The target is an integron gene cassette protein from Actinomycetes.

Target sequence: MTHEVLRGVAWPYPDGQFPQHLGIVVHRTVLEGEEPARLVTHWDDGDWTMADGVNDPNGNAALVCVEHMVAMDDTLAPLATMPPGTQAWRWKSSDPWTIEPHEIEAQA

Starting minibinder sequence: MKKIVVDSSFPFGEPFYLELRKRLEELNIPNNTEIEIDFEGLFPGLKRLTIESYEDENGEEAFKFYLKGKYKDPDEAEEILDYIVKKVKEALQ

Backbone model:
């Protein structure tokens, strides 16, 4: 269901839980269940993104409510306590999330 | 653990590079080491990977990964990592 999606919600969140209707930008493969989430980023500007970490990002991404994604994969729920400027990654969907500062630099 | 610098046609494969770092850290690669791996046509779309292990201007240890090409099949990613580790071990002998 398409509905109003919240942006710019101040962190930390009450009770360590994602706010209802919080927006997250999700690559299509994860949203459609083709791949597990392998990379979740809480950016310095407060935005959230989610990707499978293996497919070309030139594909479509969508802004959805984070609660939709948690319903698909409940391992995402504890990530609500990630501060801005960090990312969670895992190699296999069965691996625990590893949370690190977002420090990978791309060089063109 | 070393920081990662990626120069690649596949820069948003961050979990791949993060997992590669994890496996390479177990090998104790010396600073000022450069290893070039040719994939030899074994993985369609992948050409070469250059791994630099170094200490930057601030004394911070780093891997730089220069990957030419992109793997086409995510199911191959584990095999690709295994191959890279194997070739790094061979280069360090």
């Amino acid at each position: 269901m398409t509905h109003e999606v919240l942006r710019g919600v101040a962190w930390p969140y009450p009770d360590g839980q994602f706010p209802q209707h919080l927006g997250i930008v999700v690559h299509r493969t994860v949203l459609e269940g083709e791949e597990p989430a392998r990379l979740v980023t809480h950016w310095d500007d407060g935005d959230w993104t989610m990707a499978d970490g293996v497919n070309d990002p030139n594909g479509n991404a969508a802004l959805v409510c984070v609660e939709h994604m948690v319903a698909m994969d409940d391992t995402l729920a504890p990530l609500a306590t990630m501060p801005p400027g960090t990312q969670a990654w895992r190699w296999k969907s069965s691996d625990p999330w590893t949370i690190e500062p977002h420090e990978i630099e791309a060089q063109a | 653990m070393k920081k990662i610098v990626v120069d690649s046609s596949f820069p948003f494969g961050e979990p791949f590079y993060l997992e590669l770092r994890k496996r390479l850290e177990e090998l104790n690669i010396p600073n000022n080491t450069e290893i070039e791996i040719d994939f030899e046509g074994l993985f369609p779309g992948l050409k070469r990977l250059t791994i630099e292990s170094y200490e930057d201007e601030n004394g911070e240890e780093a891997f730089k990964f220069y990957l030419k090409g992109k793997y086409k099949d995510p199911d191959e990613a584990e095999e690709i990592l295994d191959y890279i580790v194997k070739k790094v071990k061979e280069a360090l002998q």

Every structure and outcome described here is a computed prediction, and none has been measured.

The first trial takes the starting design as the reference and introduces Phe12Tyr and Ala77Met. The binder's loop residue Phe12 rests against target Asp56 and Pro57, and Ala77, in helix 2, against target Trp91. The interface after these mutations is predicted to be less stable. The variant cannot be placed reliably on the target, so its contacts are unknown, but either larger side chain could crowd its site.

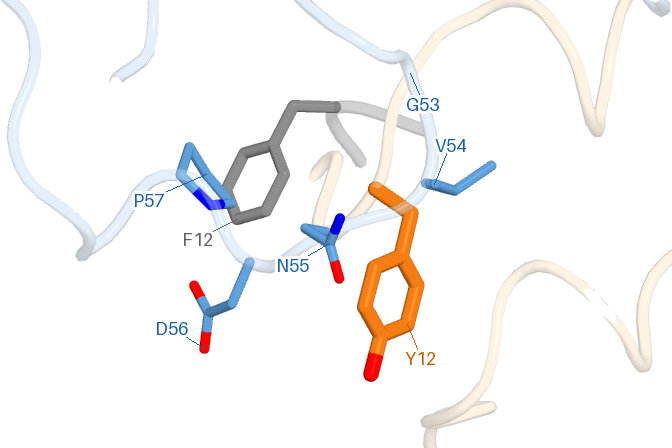
Phe12Tyr overlaid on the reference pose, with the old side chain gray, the new one orange and target residues, including Asp56 and Pro57, blue. In every panel, a dashed line is a polar contact in that particular model; the text follows the consensus of the predictions, so the two can differ.

Arg21Leu replaces a helix 1 residue that forms a salt bridge with target Glu100, and Ala77Leu enlarges the side chain against target Trp91. Following these mutations, the modelled complex is less stable. No dependable arrangement emerges. Leucine cannot pair with a carboxylate, and added bulk at position 77 may again be unwelcome.

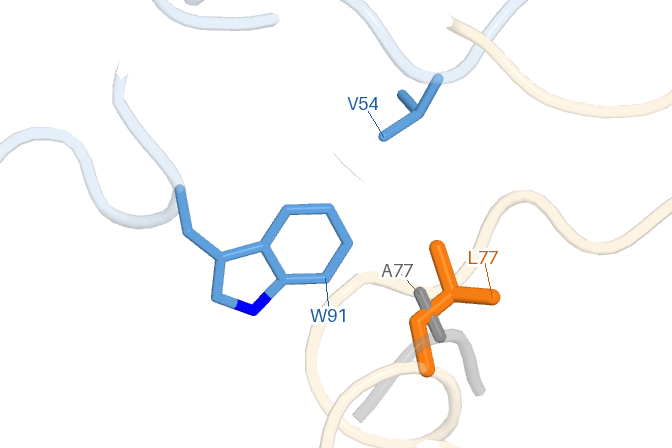
Ala77Leu beside target Val54 and Trp91.

Asp7Thr alters a strand 1 residue that grazes target Gln107 and Ala108, while Pro74Leu replaces a helix 2 proline lying against target Val54. As a variant of the reference, this design is predicted to be a much weaker binder. Its placement is uncertain; the compact proline ring may fit or shape this site better than a flexible leucine, although Asp7Thr could also contribute.

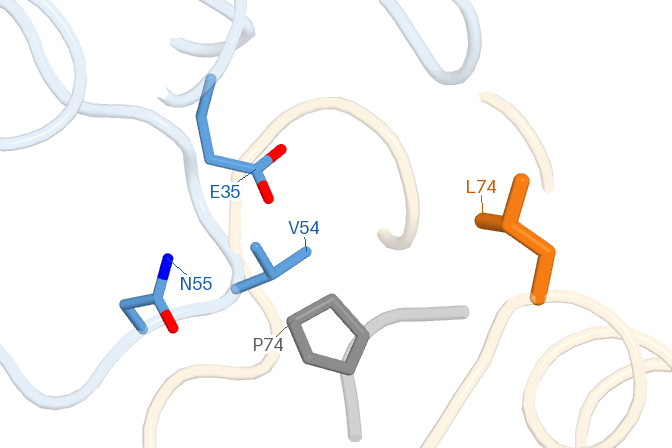
Pro74Leu overlaid on the reference pose, near target Glu35, Val54 and Asn55.

The next trial combines Pro15Thr and Glu78Val. Pro15, in helix 1, sits among target Arg38, Leu39, Gly53 and Trp91, and Glu78, in helix 2, hydrogen-bonds to that tryptophan. The interface after both mutations is expected to be less stable. The new contacts are unresolved, but threonine may bring an unsatisfied hydroxyl into a partly nonpolar site, and valine is a poorer helix former than glutamate.

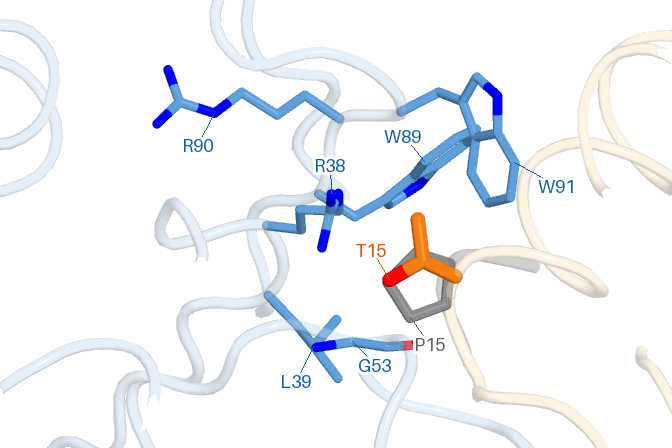
Pro15Thr among target Arg38, Leu39, Gly53 and Trp91.

Glu14Gln and Arg23His both fall in helix 1, where Glu14 contacts target Leu39 and Ile104 and Arg23 only brushes target Trp91. Following the mutations, the complex is computed to be less stable. It has no well-defined geometry. Both changes remove a charge, but neither original residue has a salt bridge to the target, so the contacts offer no clear explanation.

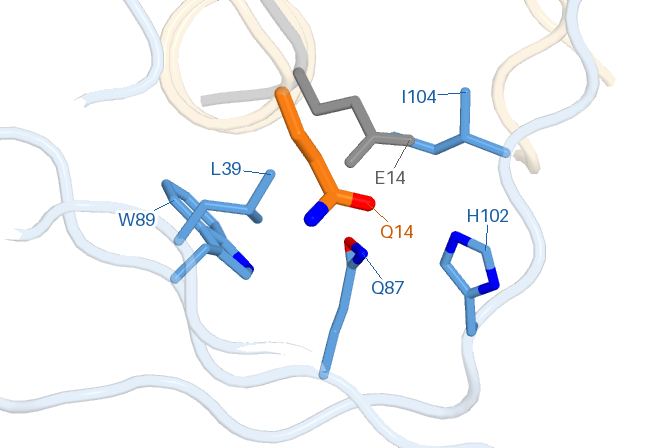
Glu14Gln overlaid on the reference pose, near target Leu39, Trp89 and Ile104.

Asp7Asn neutralizes the aspartate near target Gln107 and Ala108, and Phe16Val removes a helix 1 aromatic ring that leans on target Trp91. Relative to the reference, this variant is a much weaker binder in the prediction. Its contacts cannot be assigned. Lost aromatic packing or a less stable helix could be responsible, as could the change at position 7.

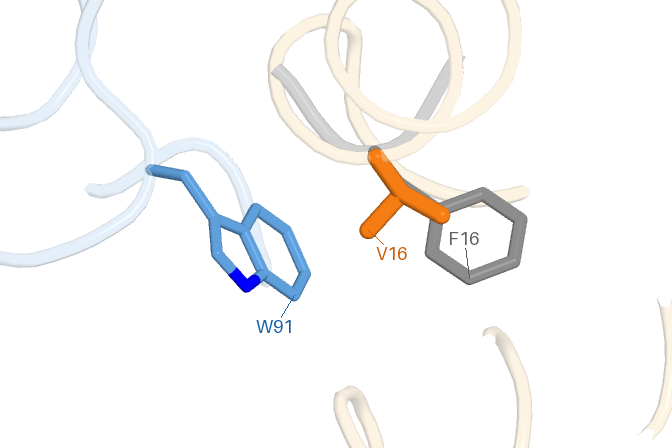
Phe16Val overlaid on the reference pose, beside target Trp91.

Pro15Leu and Phe16Leu change neighbors that both touch target Trp91, with Pro15 also meeting target Arg38, Leu39 and Gly53. The modelled interface after these mutations is less stable. No trustworthy binding mode is found. Both positions remain nonpolar, which suggests that shape matters here as well as hydrophobicity.

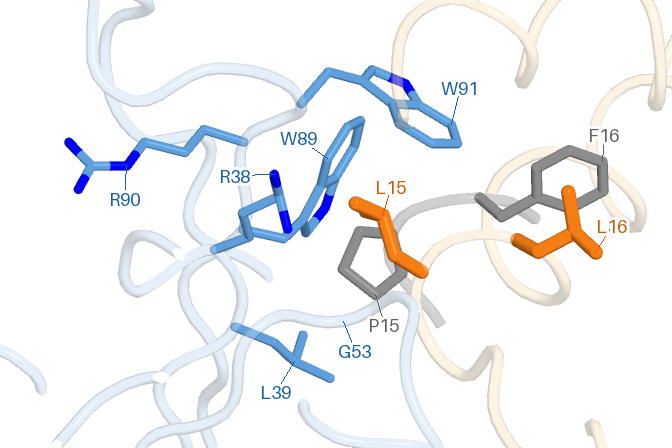
Pro15Leu and Phe16Leu with target Arg38, Leu39, Gly53 and Trp91.

Ile4Val shortens a strand 1 residue in marginal contact with target Glu103, Ile104 and Glu105, and Gly13Ile adds a side chain to a loop position that skims target Gly53. Following these mutations, the complex is predicted to be more stable, and both enter the reference. Val4 now rests on target Ile104 and Ile13 on target Gly53 and Val54, although binder Val5 loses contact with target Gln107. Better nonpolar packing at either site may account for the gain.

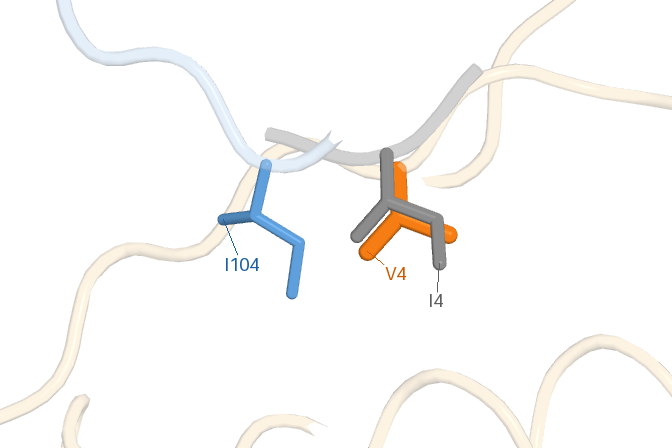
Ile4Val beside target Ile104.

Phe12Arg replaces the ring against target Asp56 and Pro57, while Leu18Val shortens a helix 1 residue touching target Trp89 and Ile104. As a variant of the new reference, this design is expected to be a much weaker binder. Its position on the target is unclear, so a salt bridge from Arg12 to target Asp56 cannot be assumed. Both mutations may sacrifice nonpolar contact.

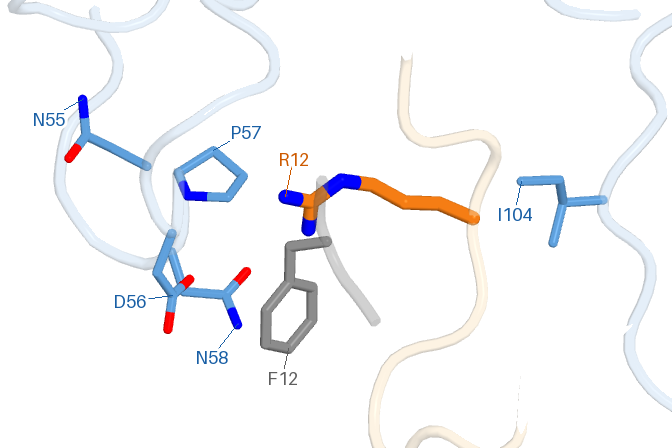
Phe12Arg overlaid on the reference pose, near target Asp56 and Pro57.

Leu18Val is next paired with Phe16Trp, shortening the side chain against target Trp89 and Ile104 while enlarging the ring against target Trp91. The interface after this pair is computed to be much less stable. Again the contacts are undetermined. The mutation shared with the previous trial suggests that valine is too short for position 18, although it is never tested alone.

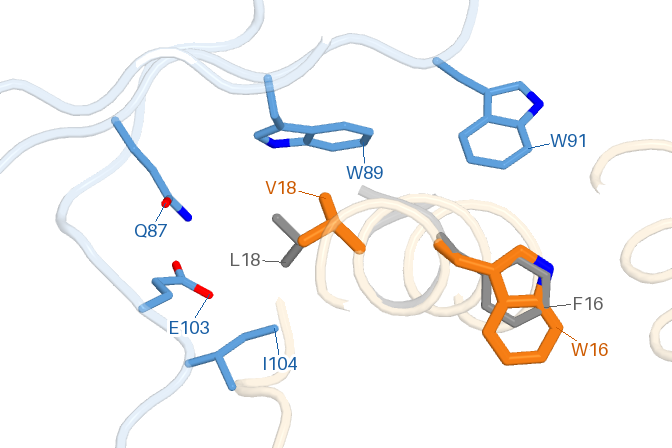
Leu18Val and Phe16Trp overlaid on the reference pose, with target Trp89, Trp91 and Ile104.

Ile13Asn puts a polar amide where isoleucine meets target Gly53 and Val54, and Lys22Ile replaces a helix 1 lysine that just reaches target Trp89. Following these mutations, the modelled complex is much less stable. With no reliable structure to inspect, one possibility is that asparagine packs poorly against target Val54; another is that the branched isoleucine strains helix 1.

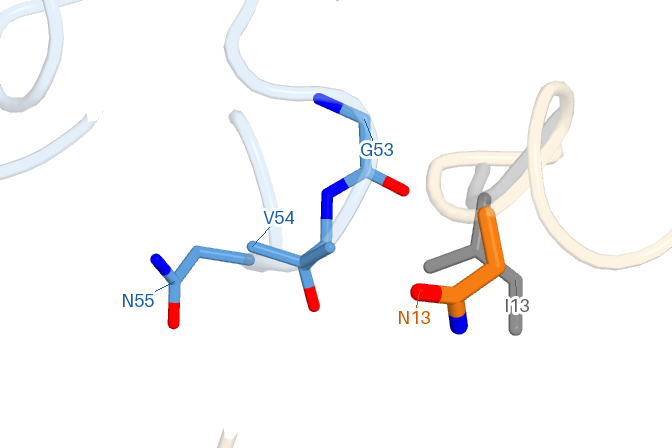
Ile13Asn beside target Gly53, Val54 and Asn55.

Glu14Lys reverses a charge next to target Leu39 and Ile104, and Glu19Pro replaces a helix 1 residue lying along target Trp89 and Trp91. Compared with the reference, the variant is predicted to bind much more weakly. Its binding mode is unresolved. Proline lacks the amide hydrogen needed within a helix and may distort this one, while the charge reversal could add its own cost.

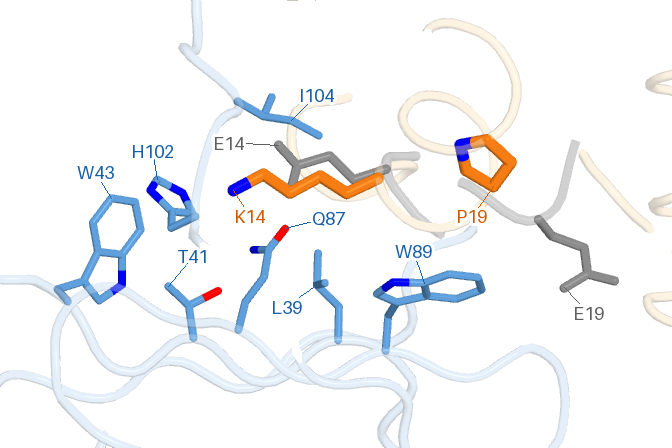
Glu14Lys and Glu19Pro with target Leu39, Trp89 and Ile104.

Ile13Tyr enlarges the side chain against target Gly53 and Val54, and Pro15Gln replaces the ring nestled among target Arg38, Leu39, Gly53 and Trp91. The interface after these mutations is computed to be less stable. The variant's contacts cannot be established, but both new residues are larger and more polar, and may fit this patch poorly.

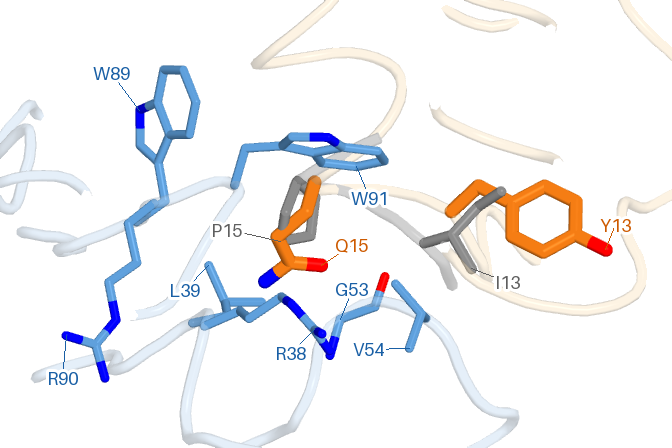
Pro15Gln and Ile13Tyr with target Arg38, Leu39, Gly53, Val54 and Trp91.

Glu19Lys changes the glutamate against target Trp89 and Trp91, and Glu78Ala removes the group that hydrogen-bonds to the latter. Following these mutations, the complex is expected to be much less stable. The new contacts are uncertain, but a positive charge at position 19 may be unfavorable near target Arg38, Arg90 and Lys92. This trial alone cannot separate the two effects.

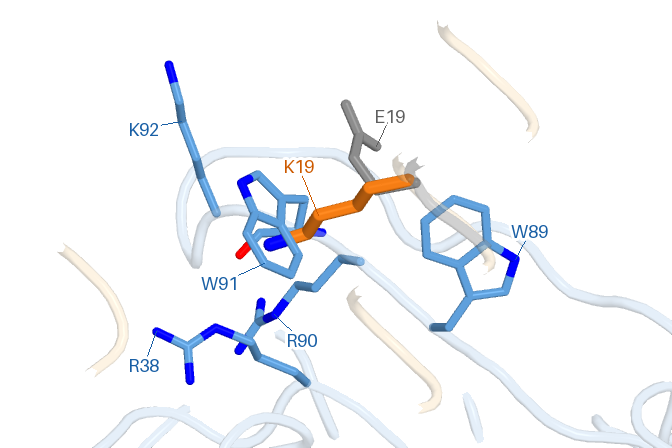
Glu19Lys overlaid on the reference pose, near target Arg38, Trp89, Arg90, Trp91 and Lys92.

Pro15Val replaces the proline among target Arg38, Leu39, Gly53 and Trp91, and Glu79Asp shortens a helix 2 residue with no persistent target contact. As a variant of the reference, this design is predicted to be a much stronger binder, and both mutations are carried forward. Val15 keeps the proline's partners and adds target Trp89, and the backbones of binder Glu14 and Val15 now hydrogen-bond to that of target Gly53. Binder Val5 regains target Gln107, Ile13 trades target Gly53 for Asn55, and Phe16 leaves target Trp91.

Position 15 is the likelier source of the gain, though it is not isolated. Valine supplies the backbone amide hydrogen that proline lacks. Threonine, leucine and glutamine do too, so valine's compact, nonpolar shape probably matters as well.

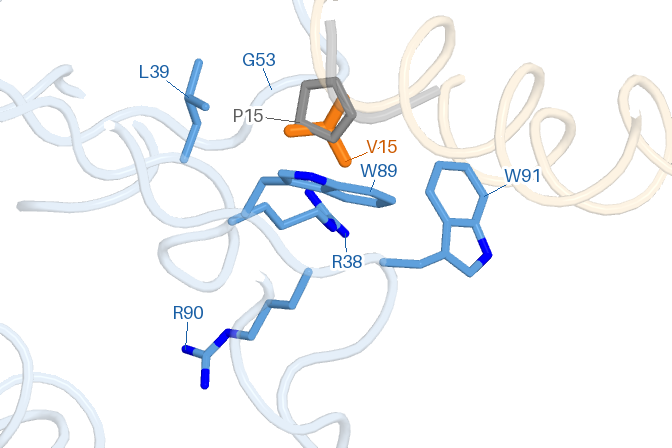
Pro15Val among target Arg38, Leu39, Gly53, Trp89 and Trp91.

Asp38Pro changes a strand 2 residue with no lasting target contact, and Glu78Ala again removes the side chain that hydrogen-bonds to target Trp91. The modelled interface after these mutations is more stable, and both are kept. Ala78 only grazes target Trp91, binder Ala77 no longer rests on it, and Pro38 gains no steady contact, so the contacts do not explain the improvement. Proline may act through the binder's own fold. The hydrogen bond appears dispensable here, which points to Glu19Lys as the likelier cause of the earlier loss with Glu78Ala.

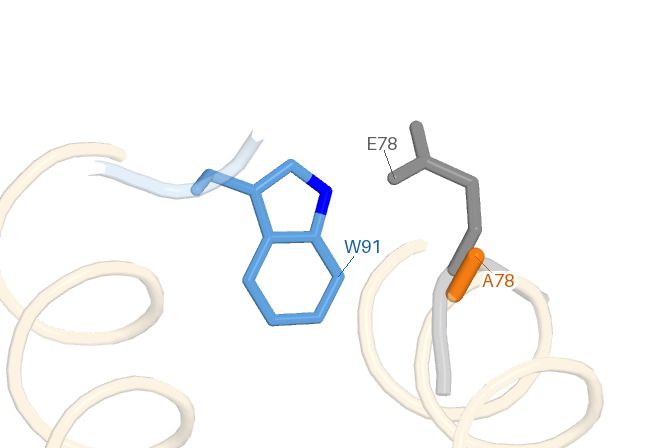
Glu78Ala beside target Trp91.

This variant is the best design overall and is predicted to bind far better than the starting one. It carries Ile4Val, Gly13Ile, Pro15Val, Asp38Pro, Glu78Ala and Glu79Asp, and its interface is modelled with confidence.

Final sequence: MKKVVVDSSFPFIEVFYLELRKRLEELNIPNNTEIEIPFEGLFPGLKRLTIESYEDENGEEAFKFYLKGKYKDPDEAADILDYIVKKVKEALQ

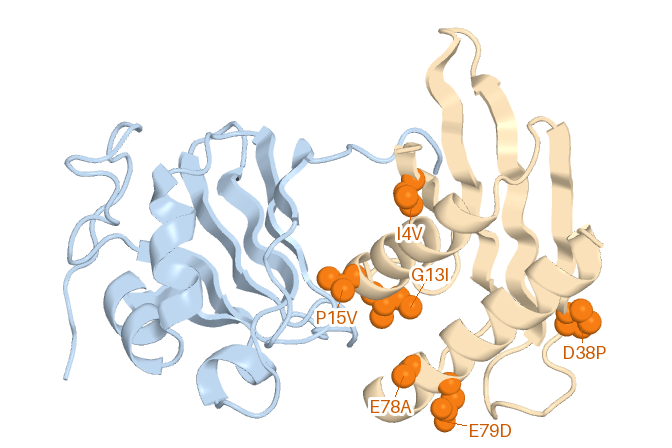
The final complex, with the target pale blue, the binder pale orange and the side chains that differ from the start as orange spheres.

The predictions favor a binder whose helix 1 and preceding loop cover target Trp89, Trp91 and the loop from Gly53 to Pro57. Because all mutations come in pairs, the preferences at single positions are inferences. Binder position 15 appears to need a compact nonpolar residue such as valine, with the backbone at 14 and 15 free to hydrogen-bond to target Gly53. Around it, the models favor Phe12 against target Asp56 and Pro57, an aliphatic Ile13 against target Val54, and the full reach of Leu18 toward target Trp89. They also retain glutamates at 14 and 19, the salt bridge from Arg21 to target Glu100, and the packing of Pro74 on target Val54. Further support comes from binder positions never varied: Lys64 hydrogen-bonds to target Gln107 and Tyr71 to the backbone of target Val54, while Leu81 rests on target Trp91.

The predictions argue against polar or oversized side chains at binder positions 13 and 15, a shorter one at 18, lysine or proline at 19, and added bulk at 74 or 77. Every variant that replaces Asp7 or Phe16 also fares worse in the models, so both are best retained.